The target was the UPF0102 protein EDF64_104345 from Curtobacterium: MEQTPLRNGSLGRFGEDRAAEWLEERGFRLVERNWRCARGEVDIIAWHSCTLVFIEVKTRSGISTGHPFEAITASKMSRLRRLVPAWFDDHPEVSARAVRIDAVAVHVDGDRVVVEHLEGVR

The starting binder was a nanobody (VHH): EVQLQASGGGLVQAGGSLRLSCAASGSILSIDVIAWYRQSPGKERELVAKSYDGTTTYADSVKGRFTISNDAAKNTVDLQMNSLKPEDTAVYYCNALLYIDDGGIDGWAGVWGQGTQVTVSS

Predicted structure:
């Protein structure tokens, strides 16, 4: 594991790394990270049992107020929903009987890291 | 439960044509990705044709001879196969990523149809 992020974009990468570790500890098997297409990006894609899960990671630092998941809006969900078929188009060898979108919030306050996970974001 | 029902296979002479059809049933909100695969004896299953977001893709071995089409109103996926060759002999499978309404919980299901045998004699 690399040291603490050093640049503006590094907090997001640090949070994503923490999210990936947290998910693996809870039985997720990671398939891909930071998959990008013309329509956007998916942070983490992973199997959880027989369900393929597309995961949005949100990282916050310092004096963050409100719940991390309150920022997951219908418009963000609509964007993620369009990315799921795009991913399958790019991975024709993959078949999944169930597909889900999850959100993971990583809250960083000094040395303290807290992870929250919301299964089945609509 | 959602299902795909395949039909249209059979025996045909080289140079002939067949039309495979695959019908989706169940509580389907949309068909997001559609594909036809085939598997010849002793070989791995291969992608033959795919349709996503108005774009079609074909394996090099069938390009110009096969045409995939779908009818969203009828929830069907067709594969028109012309100028058939003995090497097109295989079991053909349809596959779809369906967006479904499962009792108020929307999501995707990847569904395979049963295989249909196509045999091309010289």
């Amino acid at each position: 594991m690399e040291q603490t992020p050093l640049r503006n974009g590094s907090l997001g990468r640090f949070g994503e790394d923490r999210a990936a570790e947290w998910l693996e500890e809870r039985g997720f098997r990671l398939v891909e990270r930071n998959w990008r297409c013309a329509r956007g990006e998916v942070d983490i894609i992973a199997w959880h049992s027989c369900t393929l899960v597309f995961i949005e990671v949100k990282t916050r630092s310092g004096i963050s107020t409100g719940h991390p998941f309150e920022a997951i809006t219908a418009s963000k969900m609509s964007r993620l929903r369009r990315l799921v078929p795009a991913w399958f188009d790019d991975h024709p060898e993959v078949s999944a009987r169930a597909v889900r979108i999850d959100a993971v919030a990583v809250h960083v306050d000094g040395d303290r890291v807290v992870v929250e996970h919301l299964e089945g974001v609509r | 439960e959602v299902q795909l029902q395949a039909s249209g296979g059979g025996l045909v002479q080289a140079g002939g044509s067949l039309r495979l059809s695959c019908a989706a049933s169940g509580s389907i909100l949309s068909i997001d990705v559609i594909a036809w695969y085939r598997q010849s004896p002793g070989k791995e299953r291969e992608l033959v044709a795919k349709s996503y977001d108005g774009t079609t893709t074909y394996a090099d071995s069938v390009k110009g001879r096969f045409t995939i089409s779908n009818d969203a109103a009828k929830n069907t996926v067709d594969l028109q196969m012309n100028s058939l060759k003995p090497e097109d002999t295989a079991v053909y499978y349809c596959n779809a990523l369906l967006y479904i309404d499962d009792g108020g919980i929307d999501g995707w299901a990847g569904v395979w149809g049963q295989g249909t045998q196509v045999t091309v004699s010289s």

The site centred on a helical stretch of the target carrying R81, V84, P85, A86, F88 and D89. Strand residues V99 and I101 added hydrophobic surface, and loops supplied the arginines R39, R97 and R122. The nanobody met this site with all three binding loops (CDR1, CDR2 and CDR3) and a little of its framework. Numbering here is sequential along each chain and follows no antibody scheme.

Nothing was measured in a lab: both the structures and the verdict on each mutation were computed.

## Step 1: D32E+A109L

In the starting nanobody, D32 in CDR1 rested on target P85, while A109 in CDR3 only grazed target A96 and R97. With D32E+A109L, predicted binding was far weaker, and the starting design was kept. The variant could not be placed reliably on the target, and neither mutation could be singled out as the cause.

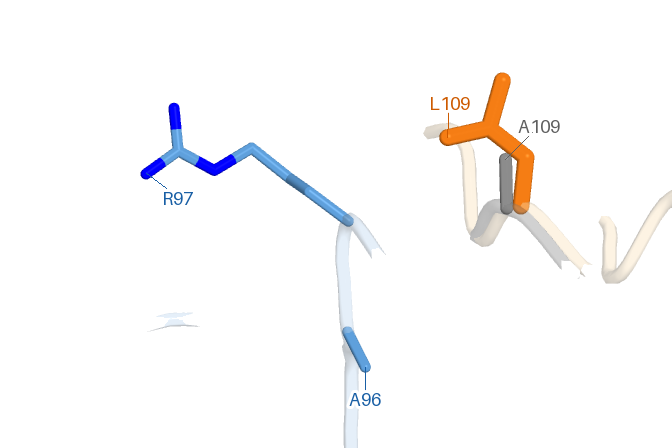
A109L beside target A96 and R97, with the old side chain in gray, the new one in orange and target residues in blue. Dashes in these pictures mark polar contacts in a single prediction; the text goes by what most predictions agree on, which may be fewer bonds.

## Step 2: V111E

V111E put an acid in place of a CDR3 valine that had no lasting contact with the target. The modelled interface improved, and the mutation was carried forward. E111 formed a salt bridge with target R97, so the gain plausibly came from pairing opposite charges.

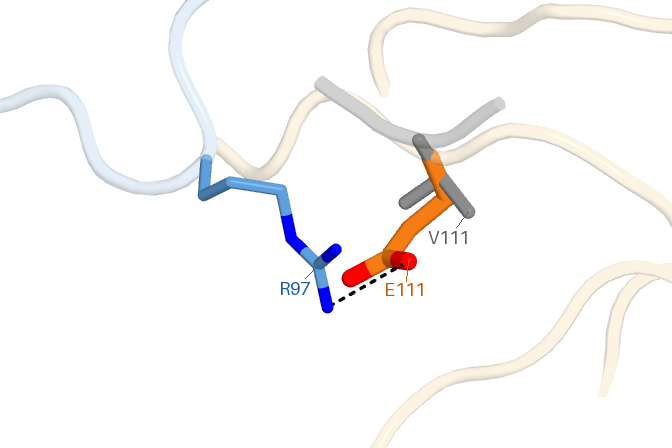
V111E with target R97.

## Step 3: V33I

V33I added one carbon to a CDR1 side chain that lay against target P85. Predicted affinity was much higher, making this the best design so far. I33 kept that contact and also reached target F88 and D89, suggesting that it filled space valine had left empty. Elsewhere, binder Y52 gained a hydrogen bond to the backbone of target A86, and binder E111 settled against target R97.

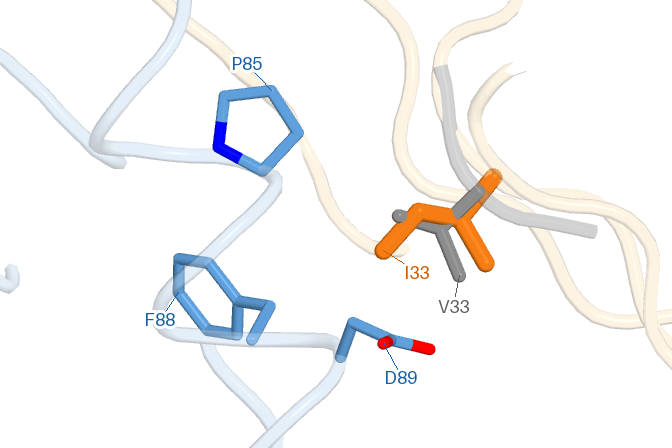
V33I with target P85, F88 and D89.

## Step 4: Y52W+I105H

Binder Y52 in CDR2 covered target P85, A86 and D89 and hydrogen-bonded to A86, while I105 in CDR3 brushed target G120 and R122. Y52W+I105H scored about level with the best design so far and was not adopted. W52 covered the same residues, reached target R39 and hydrogen-bonded to D89 instead, while H105 only skimmed G120. Another aromatic ring seemed acceptable at 52, although opposing effects of the two mutations could have cancelled.

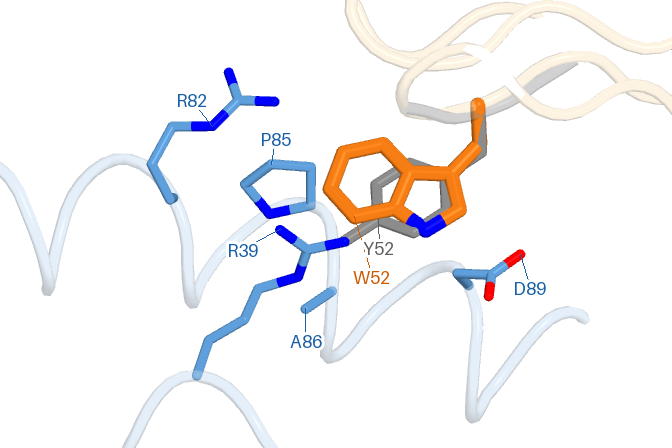
Y52W with target R39, R82, P85, A86 and D89.

## Step 5: D101L+D106Y

D101L+D106Y removed two acids from CDR3: D101 had no consistent partner, whereas D106 formed a salt bridge with target R81. Predicted binding was stronger, and both mutations were kept.

L101 still made no regular contact. Y106 lay against target R122 and formed a backbone-to-backbone hydrogen bond with target V121. Target R81 found new partners in binder S30 and D32, which may have made up for the lost bridge. The extra Y52 and E111 contacts from step 3 disappeared. This step alone could not divide the credit between the mutations.

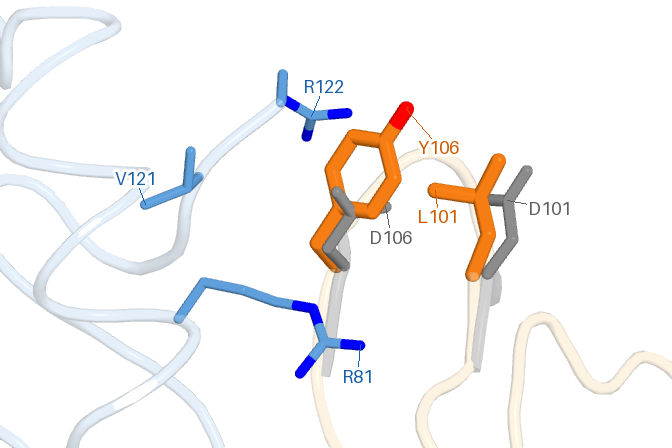
D101L+D106Y with target R81, V121 and R122.

## Step 6: D32G+I105T

Binder D32 now bridged to target R81 as well as touching P85, and binder I105 leaned on target G120 and R122. D32G+I105T scored far below the best design so far and was dropped. G32 and T105 made only glancing contacts, and binder S30 and Y106 lost their hydrogen bonds to the target, despite some gains elsewhere in CDR3. Losing the charge, the hydrophobic bulk or both could have been responsible.

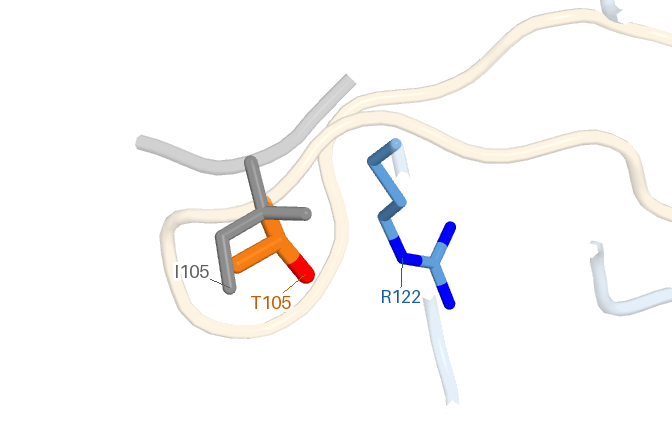
I105T with target R122, the earlier binder laid onto the new pose.

## Step 7: E111V

E111V undid step 2, removing the glutamate that paired with target R97. The reversal was predicted to be harmless, with no real gain either, so E111 stayed. V111 again had no stable contact. The salt bridge thus appeared dispensable in this later design, a reminder that a mutation's value can depend on the sequence around it.

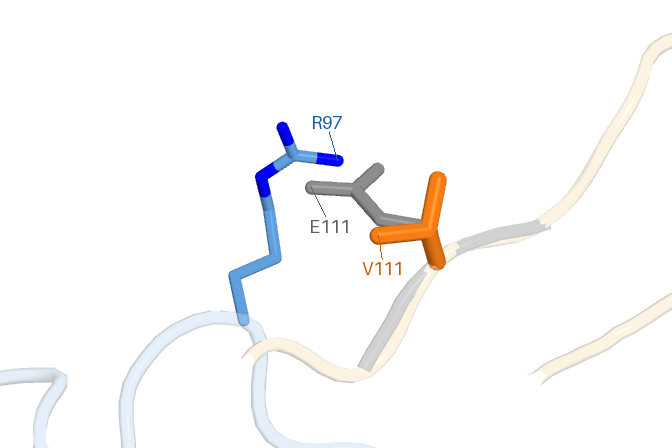
E111V with target R97.

## Step 8: Y106D

Y106D restored the original aspartate in place of the tyrosine that engaged target V121 and R122, leaving binder L101 in place. The modelled interface deteriorated sharply, and Y106 was retained. D106 only brushed target R81 and R122, while binder S30, D32 and Y99 lost their contacts with R81. Since L101 was not enough alone, the tyrosine probably drove the gain in step 5.

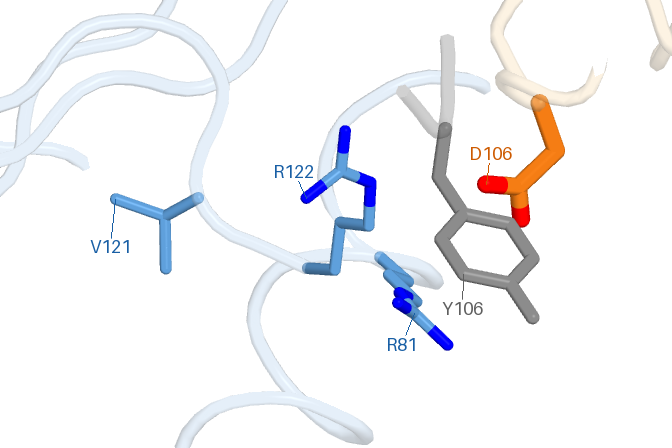
Y106D with target R81, V121 and R122.

## Step 9: K50Y+Y99V

K50 in CDR2 held target D89 through a salt bridge and a hydrogen bond to its backbone, and Y99 in CDR3 rested on target R81. K50Y+Y99V was predicted to be very harmful and was set aside. No trustworthy arrangement of the complex emerged. Losing the charge pair was a plausible cause, but so was losing the aromatic ring beside R81.

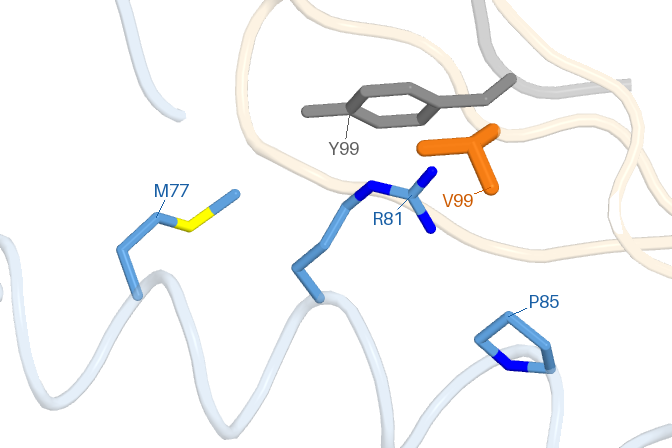
Y99V with target M77, R81 and P85, the variant laid onto the earlier design's pose.

## Step 10: Y52P

Y52P replaced the CDR2 ring that spanned target P85, A86 and D89. Predicted affinity was far lower, so the tyrosine stayed. P52 made no lasting contact and the nanobody shifted, losing CDR1 contacts with the helix while CDR3 picked up others. Proline offers little surface and restricts the backbone, and either could explain the contrast with tryptophan in step 4.

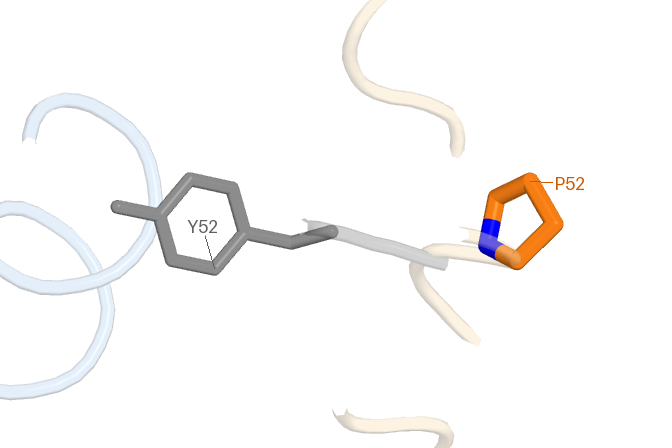
Y52P, with the earlier binder laid onto the new pose.

## Step 11: Y106N

Y106N put a small, neutral amide where the binder's tyrosine met target V121 and R122. The variant scored below the best design so far and was not kept. N106 found no steady partner, and neighbouring I105 lost its contact with target R122. Together with step 8, this suggested that the large ring itself mattered, beyond simply removing a negative charge.

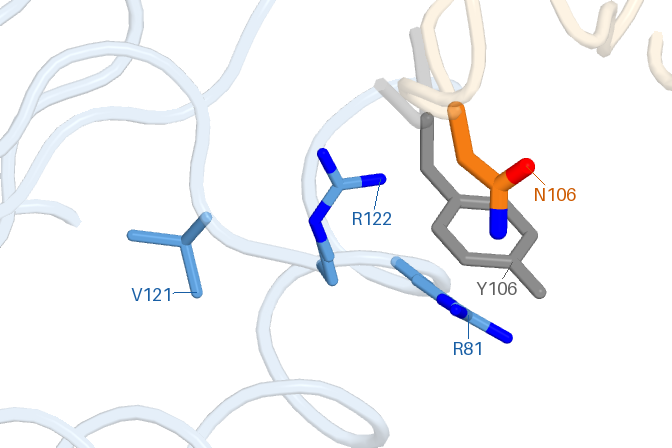
Y106N with target R81, V121 and R122.

## Step 12: D32Y+Y106T

D32Y+Y106T changed both the CDR1 acid touching target R81 and P85 and the CDR3 tyrosine touching target V121 and R122. Predicted binding was much weaker, and the pair was discarded. The placement of the variant was too uncertain to read contacts from. Earlier results made the missing ring at 106 a suspect, but bulk or lost charge at 32 could also have contributed.

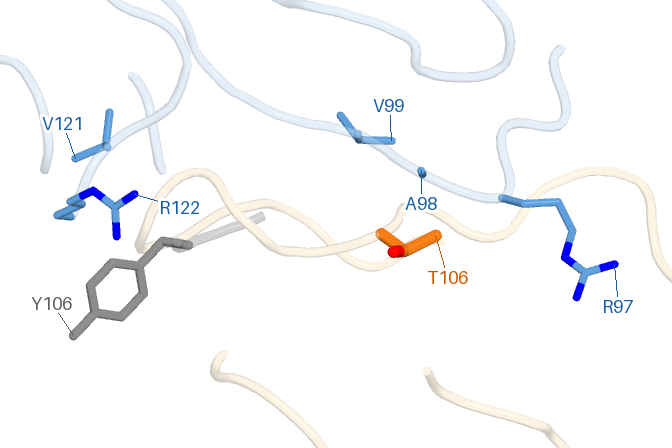
Y106T with target R97, A98, V99, V121 and R122, the variant laid onto the earlier design's pose.

## Step 13: W108Y+G110D

In CDR3, W108 nestled among target R81, V84, P85, V99 and I101, and the backbones of W108 and G110 hydrogen-bonded to target V99 and A96 respectively. With W108Y+G110D the modelled interface deteriorated greatly, and neither mutation was kept.

Y108 preserved most of the tryptophan's contacts and hydrogen-bonded to the backbone of target R81, but no longer reached I101. D110 lacked the bond to A96, and binder K50 and Y106 lost bonds to the target backbone too. The smaller ring may have fitted less snugly, or position 110 may have needed glycine's flexibility.

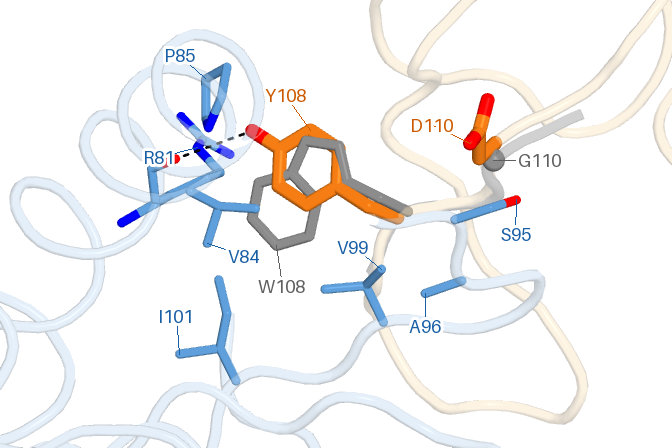
W108Y+G110D with target R81, V84, P85, S95, A96, V99 and I101.

## Step 14: D53F

D53F swapped the CDR2 acid that paired with target R39 for a hydrophobic ring. It scored far below the best design so far and was rejected. The nanobody moved, with F53 lying against target R81, R82 and P85, and CDR1 lost contacts as CDR3 gained some. The new packing apparently could not replace the salt bridge and the original seating.

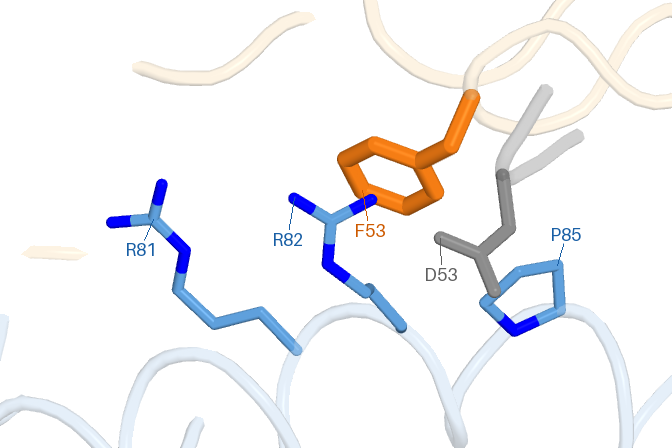
D53F with target R81, R82 and P85, the earlier binder laid onto the new pose.

## Step 15: L97T

L97T shortened a CDR3 side chain that sat against target P85 and F88. Predicted affinity was much lower, and the leucine remained. No dependable pose was found for the variant, but a smaller, more polar threonine probably covered this hydrophobic patch poorly.

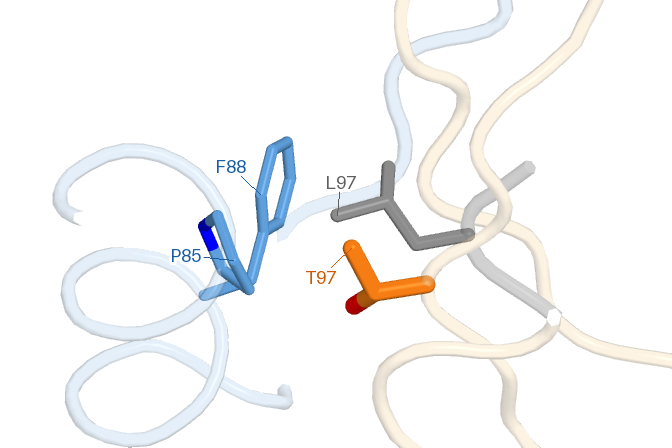
L97T with target P85 and F88.

## Step 16: D53V

D53V replaced the binder's partner for target R39 with a small hydrophobic residue. It was predicted to be strongly harmful, and D53 stayed. V53 touched target R82 in a shifted pose, and binder S30 and D32 lost their hold on target R81. Since small and large hydrophobic residues fared alike, the missing acid was a likelier cause than size.

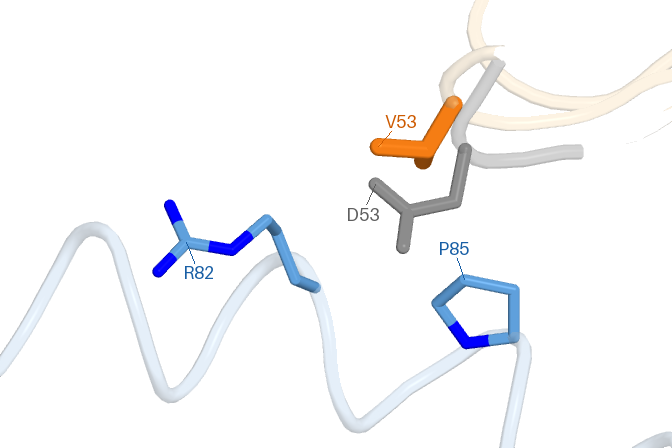
D53V with target R82 and P85, the earlier binder laid onto the new pose.

## The final design and its lessons

The best design overall came from step 5, carried V33I+D101L+D106Y+V111E, and had this sequence: EVQLQASGGGLVQAGGSLRLSCAASGSILSIDIIAWYRQSPGKERELVAKSYDGTTTYADSVKGRFTISNDAAKNTVDLQMNSLKPEDTAVYYCNALLYILDGGIYGWAGEWGQGTQVTVSS

It scored far above the starting nanobody, and its interface was modelled with confidence.

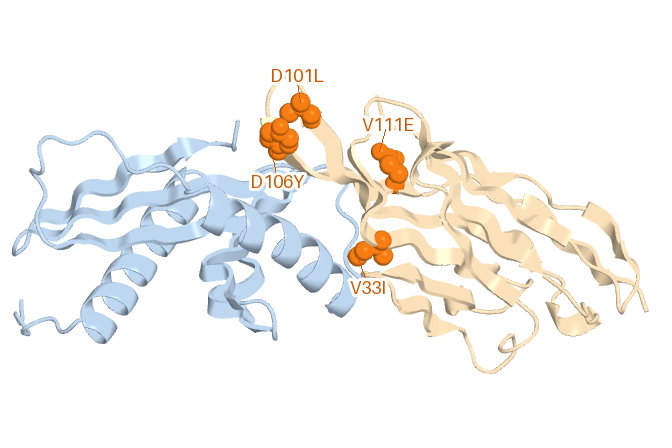
The whole final complex, with the target in pale blue, the binder in pale orange and side chains that differ from the start as orange spheres.

The predictions favored close hydrophobic cover of the target helix around P85 and F88: isoleucine at binder position 33, leucine at 97 and an aromatic ring at 52. They also favored tyrosine at 106, against target R122, and aspartate at 53, facing target R39. Single mutations supported each of these choices.

Binder D32 and K50 paired with target R81 and D89, W108 occupied the patch by target V84, V99 and I101, and G110 bonded to the target backbone. These looked worth preserving, although they were changed only in double mutants. Glutamate at binder position 111 appeared optional by the end, and L101 had no demonstrated role.

The changes to avoid, by these predictions, were proline at 52, small polar residues at 97 or 106, and hydrophobic residues at 53. The favored binder filled the target's hydrophobic centre closely while keeping complementary charges around its edge.